Single and Paired Substitutions in a Nanobody Against a DUF4916 Domain-Containing Protein

The target is a DUF4916 domain-containing protein from Bradyrhizobium sp., and the binder is a nanobody, a single antibody domain of 120 residues. Every structure and every outcome below is computed; nothing here has been measured, and whether any of these designs binds in reality is unknown. Residues are numbered sequentially along each chain, not by an antibody scheme.

Target sequence: MVCIPHMVGTLLWLCDGCTNNRNKGLGLAVAHKKGWLPDKDWTAIQRLVPIPCVDLLLTRRLPGGGLDVGLILREAPLEGQRWCLVGGRVLLNESSREAIKRQIFETLGRGVRCILPRKPEPLLVAEYFSVKRPRSLFDPRQHAIALTFSVEVKGTMKAQGEALDFRWFDSQSLLPSASFGFGQKKVVQECIRRLLDLN
Starting nanobody, the first parent sequence: QVQLVESGGGLVQAGGSLRLSCAASGSTLSRISLGWYRQAPGKQREVVATSEKDGQAYYADSVKGRFTISRDNDKNTVDLQMNNLKPEDTADYYCRAFLAQKGKKPEIYWGQGTQVTVSS

Structure prediction before any mutation:
Amino acid sequence: MVCIPHMVGTLLWLCDGCTNNRNKGLGLAVAHKKGWLPDKDWTAIQRLVPIPCVDLLLTRRLPGGGLDVGLILREAPLEGQRWCLVGGRVLLNESSREAIKRQIFETLGRGVRCILPRKPEPLLVAEYFSVKRPRSLFDPRQHAIALTFSVEVKGTMKAQGEALDFRWFDSQSLLPSASFGFGQKKVVQECIRRLLDLN
Amino acid sequence: QVQLVESGGGLVQAGGSLRLSCAASGSTLSRISLGWYRQAPGKQREVVATSEKDGQAYYADSVKGRFTISRDNDKNTVDLQMNNLKPEDTADYYCRAFLAQKGKKPEIYWGQGTQVTVSS
Repeated sequence: MVCIPHMVGTLLWLCDGCTNNRNKGLGLAVAHKKGWLPDKDWTAIQRLVPIPCVDLLLTRRLPGGGLDVGLILREAPLEGQRWCLVGGRVLLNESSREAIKRQIFETLGRGVRCILPRKPEPLLVAEYFSVKRPRSLFDPRQHAIALTFSVEVKGTMKAQGEALDFRWFDSQSLLPSASFGFGQKKVVQECIRRLLDLN
Repeated sequence: QVQLVESGGGLVQAGGSLRLSCAASGSTLSRISLGWYRQAPGKQREVVATSEKDGQAYYADSVKGRFTISRDNDKNTVDLQMNNLKPEDTADYYCRAFLAQKGKKPEIYWGQGTQVTVSS
């Protein structure tokens, strides 16, 4: 009897191990493009597993020692337009450093230069749950585990992609919490606190 | 250039149902995230439900379980089925399109709105 492979990701593909051919075993994690999945597959994964992300508090130093933080205005799910960190998912086999650069390029364009160490380390890890939980951050699309970095940047920020606008904010005069998406004011405040402690 | 036209609003008794429709022109629905927003008198406009370009739907807690957003790519429409309506659902309802393209600034389009009144 011929065990019919479940032709391409069909429900029959999940029946048993009779489709354990070389391509399936070798292609277990192979996206033929670097880490990118078709929208249907991404939507399924987004609902089934925690998603590693990078989130970026963009910074600039001011004359006189002040610190600005850079945020984007974007559509936040179920919240409308809100100020948010630059960020998004890490792709398969993409390092944190590569994800940081890609997120900045995709959101703010080619004119931005990042000041990054060889092995950047996050200031904190923020978790966003797909259901509302007390004292927790919420993202109705996914359970996100966000490695959250400060990134000093220079050059020209050209809001694009998901970003409706980009703006620098005085780290000591942040907008009210209701202006932030995903509950991110608390994350931004904690990043600023940690960044200032390191200096 | 995307244009949006809402229809289906009206007066309905509490517990009743209405179906709102948003007809889009100037782009196909597969390229647009669409949402329904509402604004009650004296209140800020709030999101009710969204239908992302991949077809996934999200709902505000106040309408979850009662409202359903659906797409019809052939008719280029996005509908909001509103069941078990309550007086607090009374508002102007607006369709909103969000179009994000790589390397370009996103575009936002609004319809003119349709009034929903729920009497007790």

The site on the target combines a helix carrying Thr43, strands carrying Glu75 and Leu164, and loops that include Leu78, Lys132, Pro140, Arg141 and the stretch from Gln160 to Ala163. It is a mixed surface, with greasy patches beside charged ones. In the starting model, the nanobody's CDR2 covers Thr43, Leu78, Pro140 and Arg141. Its CDR3 lies along Gln160 to Leu164, with Arg96 in a salt bridge to the target's Glu75. Framework residues help at the edge: Tyr37 hydrogen-bonds to Glu75, Val47 touches Leu78, and Asp61 forms a salt bridge with Lys132. Each mutant below is compared with the parent sequence, the best design up to that point.

1. The first mutant carries Phe98→Tyr/Lys105→Val, both in CDR3, and is a poorer predicted binder than the parent sequence, which is kept. In the parent, Phe98 lies against the target's Glu75 and Leu164, while the Lys105 side chain hydrogen-bonds to the backbone of Leu164 and also packs against that residue. Neither new side chain is placed confidently. Valine has no side-chain group that can hydrogen-bond, which may explain part of the loss, but the two swaps are not separated.

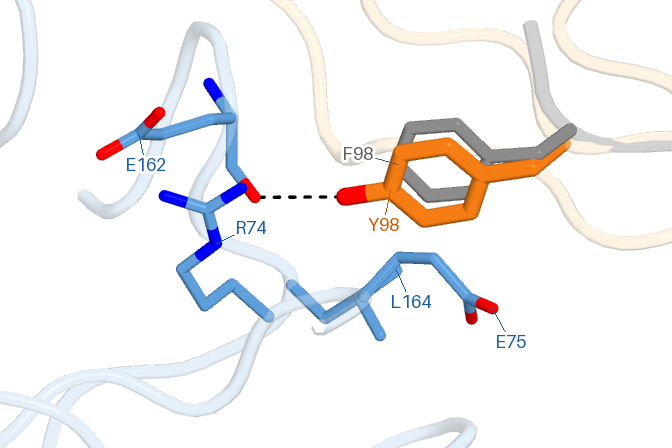
Close-up of Phe98→Tyr, with the old side chain in gray, the new one in orange and the target's Arg74, Glu75, Glu162 and Leu164 in blue. The close-ups each come from a single predicted structure, whose polar contacts are dashed; the description keeps to bonds found in a majority of the models.

2. Tyr59→Leu, in CDR2, gives a mutant that is about as good a predicted binder as the parent sequence, so the parent stays. Tyr59 only grazes the target's Leu78, and Leu59 does the same. With so little contact before or after, the swap probably has little to gain or lose.

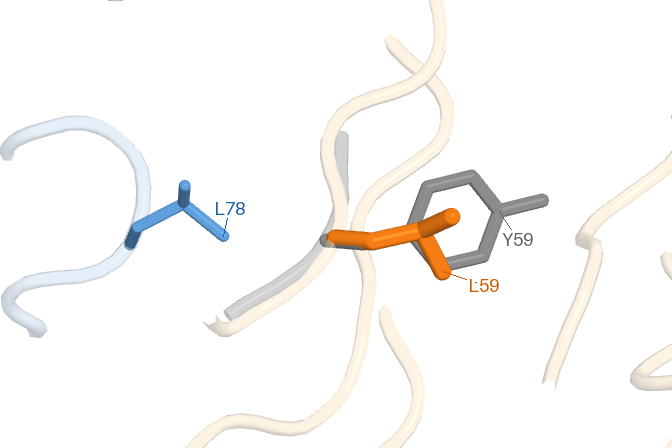
Close-up of Tyr59→Leu beside the target's Leu78.

3. With Arg96→Phe in CDR3, the mutant is a poorer predicted binder, and the parent sequence is unchanged. Arg96 forms a salt bridge with the target's Glu75. Phenylalanine is uncharged and cannot replace that pairing, which likely accounts for the decline. The model does not settle on a position for the new ring.

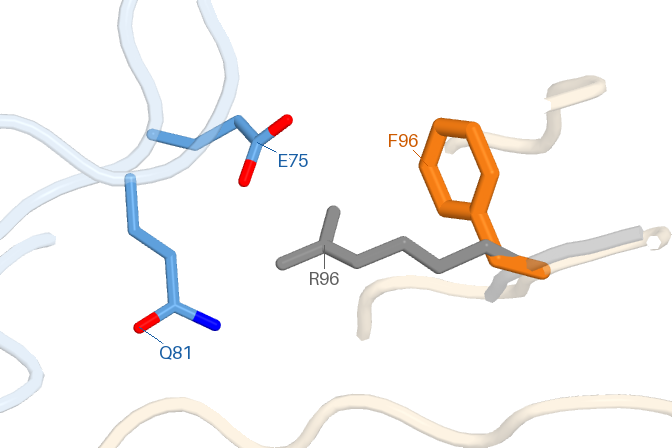
Close-up of Arg96→Phe, laid onto the earlier design's pose, with the target's Glu75 and Gln81.

4. Tyr59→Asp/Ile108→Thr pairs a CDR2 swap with one in CDR3; the result is a poorer predicted binder, and the parent sequence carries on. Tyr59 has only slight contact with the target's Leu78, whereas Ile108 packs against Leu164. Threonine is more polar than isoleucine and so less suited to a greasy neighbor, a plausible source of the loss. The aspartate may contribute too, and neither replacement has a reliable modelled position.

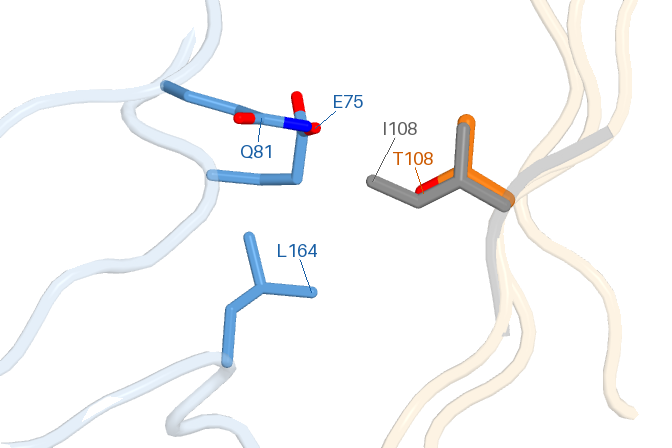
Close-up of Ile108→Thr, with the target's Glu75, Gln81 and Leu164.

5. Arg96→Leu/Phe98→Tyr changes two nearby CDR3 residues, and this mutant is also a poorer predicted binder than the parent sequence, which remains in place. Arg96 supplies the salt bridge to the target's Glu75, and Phe98 rests on Glu75 and Leu164. Leucine removes the positive charge facing Glu75, a likely cost, though the share owed to Tyr98 cannot be told apart. The new contacts are not confidently modelled.

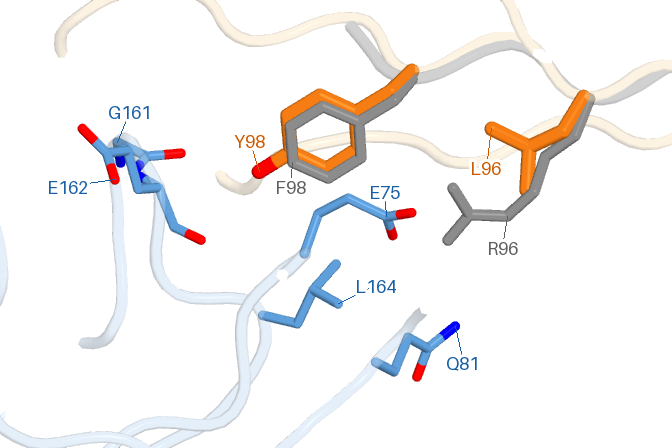
Close-up of Arg96→Leu and Phe98→Tyr, laid onto the earlier design's pose, with the target's Glu75, Gln81, Gly161, Glu162 and Leu164.

6. Phe98→Leu/Lys105→Arg yields a poorer predicted binder, so the parent sequence is not replaced. Phe98 sits against the target's Glu75 and Leu164; Lys105 reaches the backbone of Leu164 with a side-chain hydrogen bond. Arginine keeps the positive charge but is bulkier, and leucine is greasy but lacks the aromatic ring. Either difference could matter, and the uncertain placement of both side chains leaves the cause open.

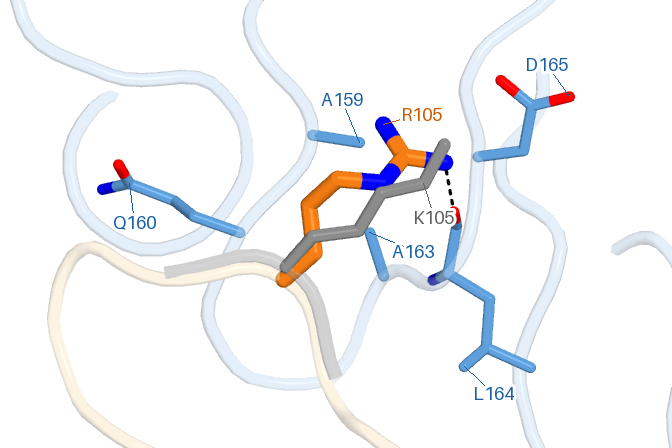
Close-up of Lys105→Arg, with the target's Ala159, Gln160, Ala163, Leu164 and Asp165.

7. In Gln56→Gly/Pro106→Phe, one swap falls in CDR2 and the other in CDR3. The mutant is a poorer predicted binder, and the parent sequence holds. Gln56 packs against the target's Thr43, and glycine has no side chain with which to do so. Pro106 touches Gln160, Gly161, Ala163 and Leu164, where the much larger phenylalanine may be hard to fit. The pair does not show which change costs more, and neither is confidently positioned.

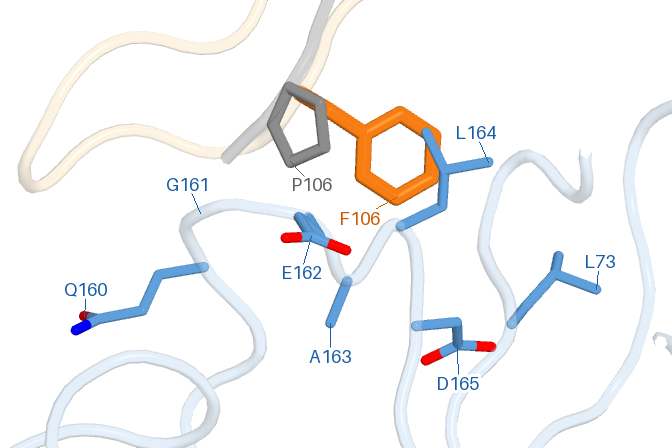
Close-up of Pro106→Phe, laid onto the earlier design's pose, with the target's Leu73, Gln160, Gly161, Glu162, Ala163, Leu164 and Asp165.

8. Tyr58→Asn/Arg96→Gln makes a poorer predicted binder, leaving the parent sequence as before. Tyr58, in CDR2, covers the target's Leu78, Pro140 and Arg141, and Arg96 pairs with Glu75. Glutamine is polar but uncharged, so it cannot form the salt bridge, a probable part of the loss. Asparagine also gives up greasy surface at position 58, and the two effects are entangled. The model offers no dependable contacts for either.

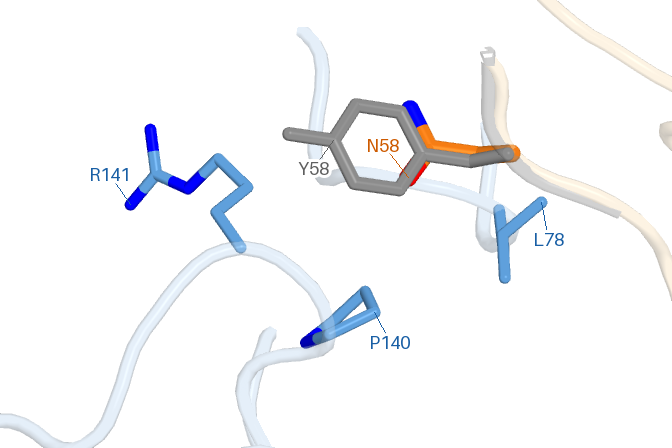
Close-up of Tyr58→Asn, laid onto the earlier design's pose, with the target's Leu78, Pro140 and Arg141.

9. Ile108→Trp stands alone in this mutant, which is a poorer predicted binder than the parent sequence; the parent is retained. Ile108 packs against the target's Leu164. Tryptophan is greasy as well but far larger, so size is the likelier problem here. Its position is not confidently predicted.

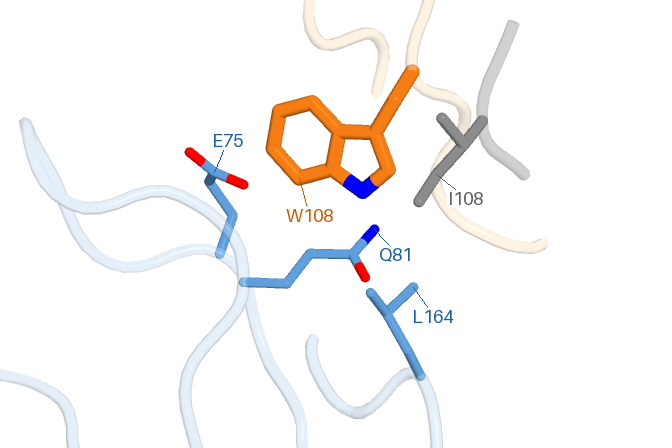
Close-up of Ile108→Trp, with the target's Glu75, Gln81 and Leu164.

10. Tyr59→Leu/Pro106→Tyr gives a poorer predicted binder, and the parent sequence is again kept. Leu59 was tried alone in the second mutant and changed little, so suspicion falls on Tyr106, unless the two swaps influence each other. Pro106 lies along the target's Gln160, Gly161, Ala163 and Leu164, and the bulk of tyrosine may not be accommodated there. The modelled placement of both side chains is unsure.

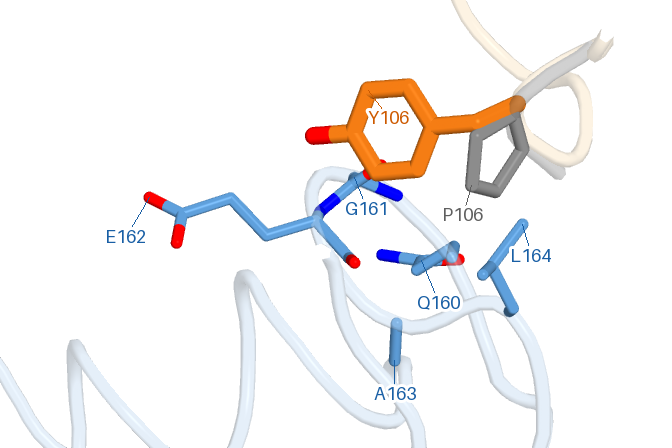
Close-up of Pro106→Tyr, laid onto the earlier design's pose, with the target's Gln160, Gly161, Glu162, Ala163 and Leu164.

11. Tyr58→Arg produces a poorer predicted binder, and the parent sequence stands. Tyr58 packs over the target's Leu78, Pro140 and Arg141. An arginine there brings a positive charge close to the positively charged Arg141, and repulsion between them probably hurts. No trustworthy contacts are modelled for the new side chain.

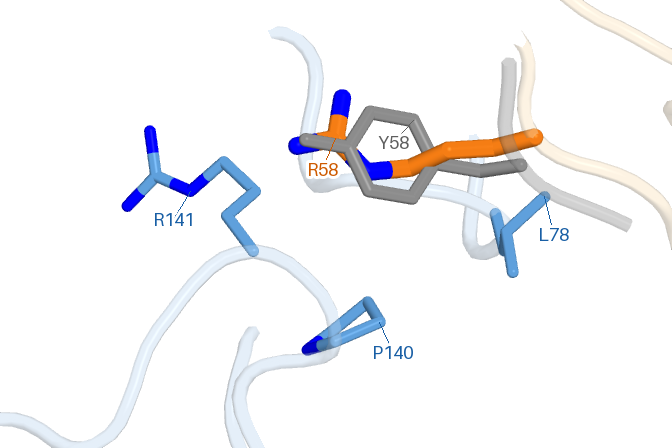
Close-up of Tyr58→Arg, with the target's Leu78, Pro140 and Arg141.

12. Tyr58→Trp/Gly103→Tyr, one swap in CDR2 and one in CDR3, is a poorer predicted binder; the parent sequence does not change. Tyr58 contacts the target's Leu78, Pro140 and Arg141, while Gly103 only brushes Gln160. Both replacements are larger than the residues they replace, so crowding is a reasonable suspicion. This mutant cannot say at which position, and neither side chain is confidently placed.

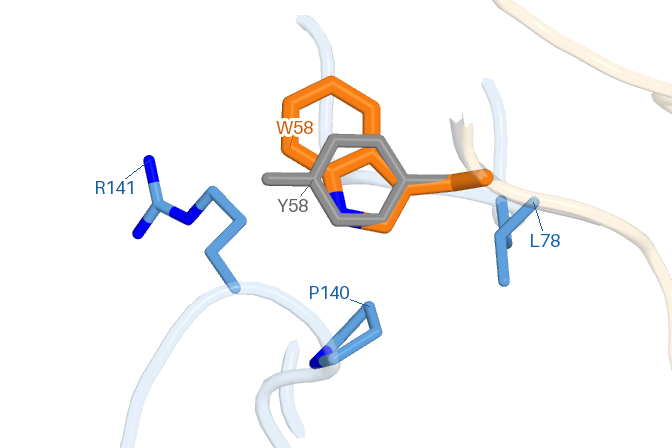
Close-up of Tyr58→Trp from the paired mutant, laid onto the earlier design's pose, with the target's Leu78, Pro140 and Arg141.

13. Tyr58→Trp by itself is likewise a poorer predicted binder than the parent sequence, which is carried forward. The tryptophan is therefore unfavorable even without Tyr103. It replaces a side chain that rests on the target's Leu78, Pro140 and Arg141, and its greater size is the likely difficulty, although its position is not reliably modelled.

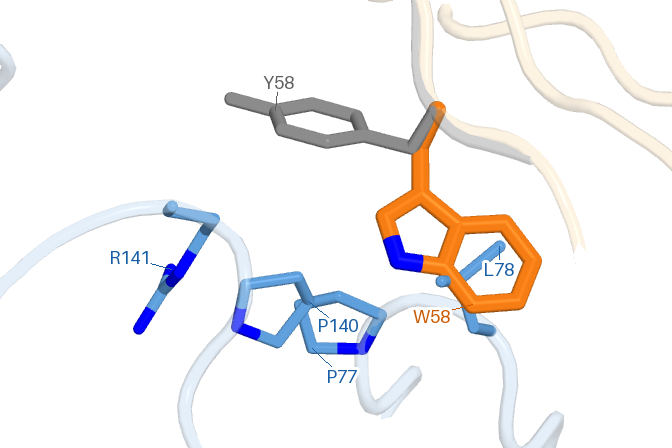
Close-up of Tyr58→Trp as a single swap, laid onto the earlier design's pose, with the target's Pro77, Leu78, Pro140 and Arg141.

14. Tyr58→Asp/Arg96→Asp puts a negative charge at each position and gives a poorer predicted binder, so the parent sequence persists. Arg96 had paired with the target's Glu75; Asp96 would set like charge against like, a probable penalty. Tyr58 had covered Leu78, Pro140 and Arg141, and its loss may add to the damage. The contributions are not separated, and both new placements are uncertain.

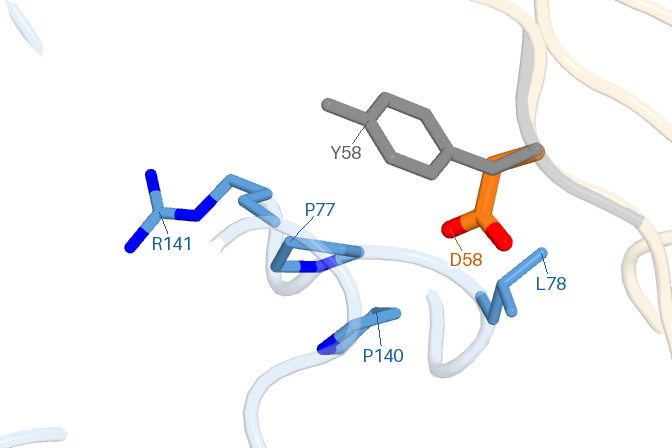
Close-up of Tyr58→Asp, laid onto the earlier design's pose, with the target's Pro77, Leu78, Pro140 and Arg141.

15. Tyr58→Leu makes a mutant that is a far better predicted binder, and it becomes the new parent sequence. Leu58 still packs against the target's Leu78, Pro140 and Arg141, the same three residues as Tyr58. Nearby, Gln56 gains contact with Arg141, including a side-chain hydrogen bond to its backbone. Elsewhere, Tyr37 loses its hydrogen bond to Glu75, and Lys105 no longer packs on Leu164. A compact, greasy side chain may suit this patch better, but the contacts alone do not explain so large a gain.

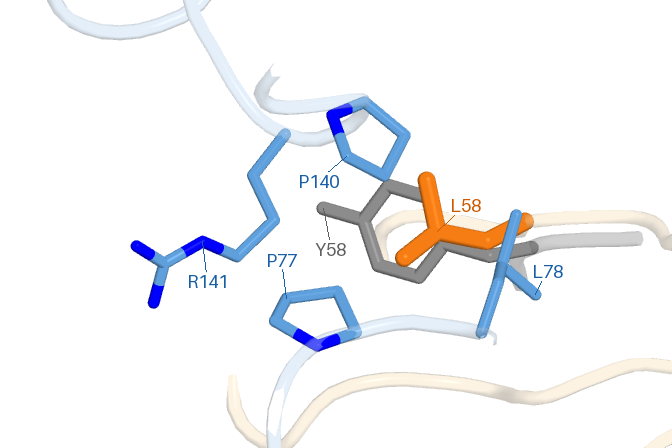
Close-up of Tyr58→Leu, with the target's Pro77, Leu78, Pro140 and Arg141.

16. Lys53→Phe/Tyr59→Glu, both in CDR2, gives a better predicted binder than the parent sequence and takes its place. Lys53 had no steady contact with the target, whereas Phe53 packs against Glu162. Glu59 still only skims Leu78, as Tyr59 did. Asp54 now contacts Trp42 and hydrogen-bonds to it, and Tyr37 recovers its hydrogen bond to Glu75. The added contact surface of Phe53 probably helps, but the two swaps were not tested apart.

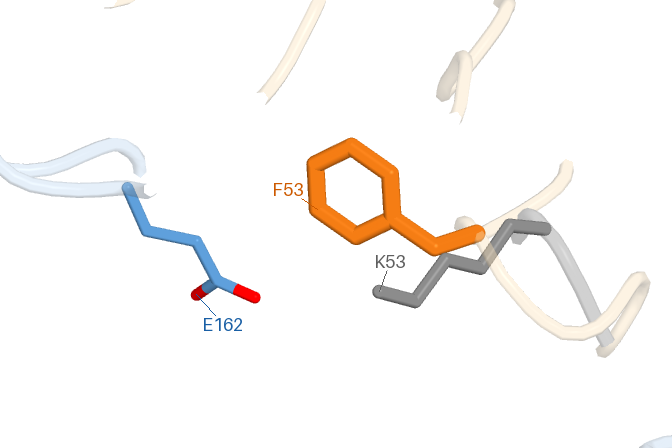
Close-up of Lys53→Phe, with the target's Glu162.

17. Gln101→Tyr/Pro106→Ala, both in CDR3, is a better predicted binder and becomes the parent sequence. Residue 101 keeps its backbone-to-backbone hydrogen bond with the target's Gly161. Pro106 had touched Gln160, Ala163 and Leu164; Ala106 touches Glu162 and Leu164 and adds a backbone-to-backbone hydrogen bond with Ala163. Lys105 gains a similar bond with Ala159, the backbone of Gly103 bonds to Gln160, and Ala100 meets Glu162, while Lys104 loses its backbone bond with Gly161. Alanine is small and, unlike proline, has a backbone N–H, which may ease this pairing. Tyr101's share is unknown.

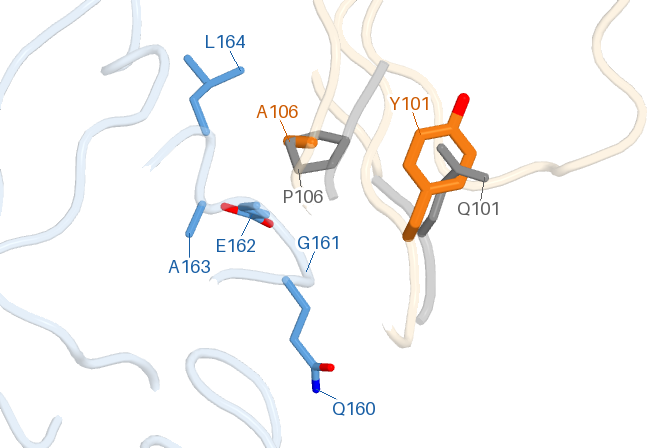
Close-up of Gln101→Tyr and Pro106→Ala, with the target's Gln160, Gly161, Glu162, Ala163 and Leu164.

18. Leu58→Phe/Arg96→Asp is a far poorer predicted binder, and the parent sequence is kept. Leu58 packs on the target's Leu78, Pro140 and Arg141; Arg96 both touches Glu75 and forms a salt bridge with it. Asp96 would turn that attraction into repulsion, a likely contributor. Phe58 may also cost something, but the pair cannot divide the blame, and neither side chain has a confident position.

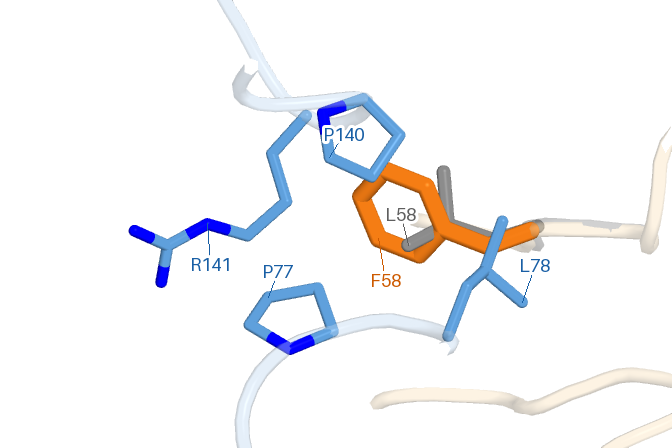
Close-up of Leu58→Phe, laid onto the earlier design's pose, with the target's Pro77, Leu78, Pro140 and Arg141.

The best design overall is therefore the seventeenth mutant. It differs from the starting nanobody by Lys53→Phe, Tyr58→Leu, Tyr59→Glu, Gln101→Tyr and Pro106→Ala, and is a far better predicted binder than that start.

Final nanobody: QVQLVESGGGLVQAGGSLRLSCAASGSTLSRISLGWYRQAPGKQREVVATSEFDGQALEADSVKGRFTISRDNDKNTVDLQMNNLKPEDTADYYCRAFLAYKGKKAEIYWGQGTQVTVSS

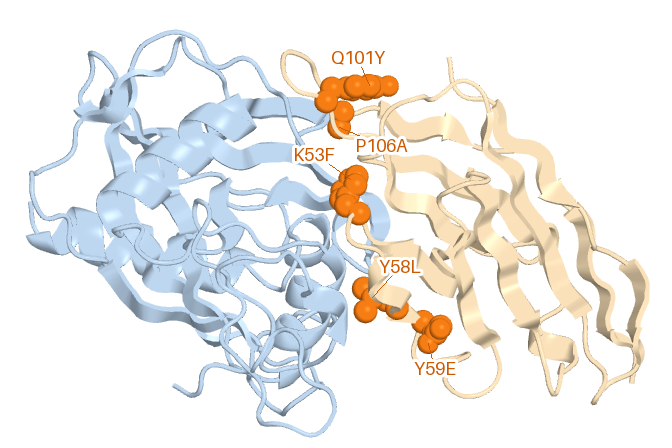
The whole final complex, with the target in pale blue, the binder in pale orange and the side chains that differ from the start as orange spheres.

What this target wants from a binder, as far as the predictions go, is a few well-matched contacts across a mixed surface. At binder position 58, facing the target's Leu78, Pro140 and Arg141, they favor leucine. Arginine and tryptophan were each unfavorable alone, and asparagine, aspartate and phenylalanine appeared only in losing pairs.

Position 96 should keep its arginine opposite Glu75. Phenylalanine failed there alone, and leucine, glutamine and aspartate each belonged to poorer mutants. A negative charge at this point looks especially unwise.

Along the target's 159–165 stretch, backbone hydrogen bonds from the binder's CDR3 recur in the final model. Small alanine at position 106 accompanies a gain, while phenylalanine and tyrosine there accompany losses. Position 108 favors isoleucine against Gln81 and Leu164: tryptophan was poorer alone, and threonine was poorer in a pair. Phe98 and Lys105 are best left alone, though their replacements were only tested together or with other swaps. In the final model, Lys105 also forms a salt bridge with Asp165.

The target's Glu162 accepts both greasy and charged partners: Phe53 packs on it, and Arg31 forms a salt bridge with it. Position 59 makes little contact and tolerates leucine; glutamate there came with a gain whose source is unresolved. Asp54 near Trp42 and Thr43, Gln56 at Arg141 and Asp61 paired with Lys132 complete the predicted interface and are sensible to preserve.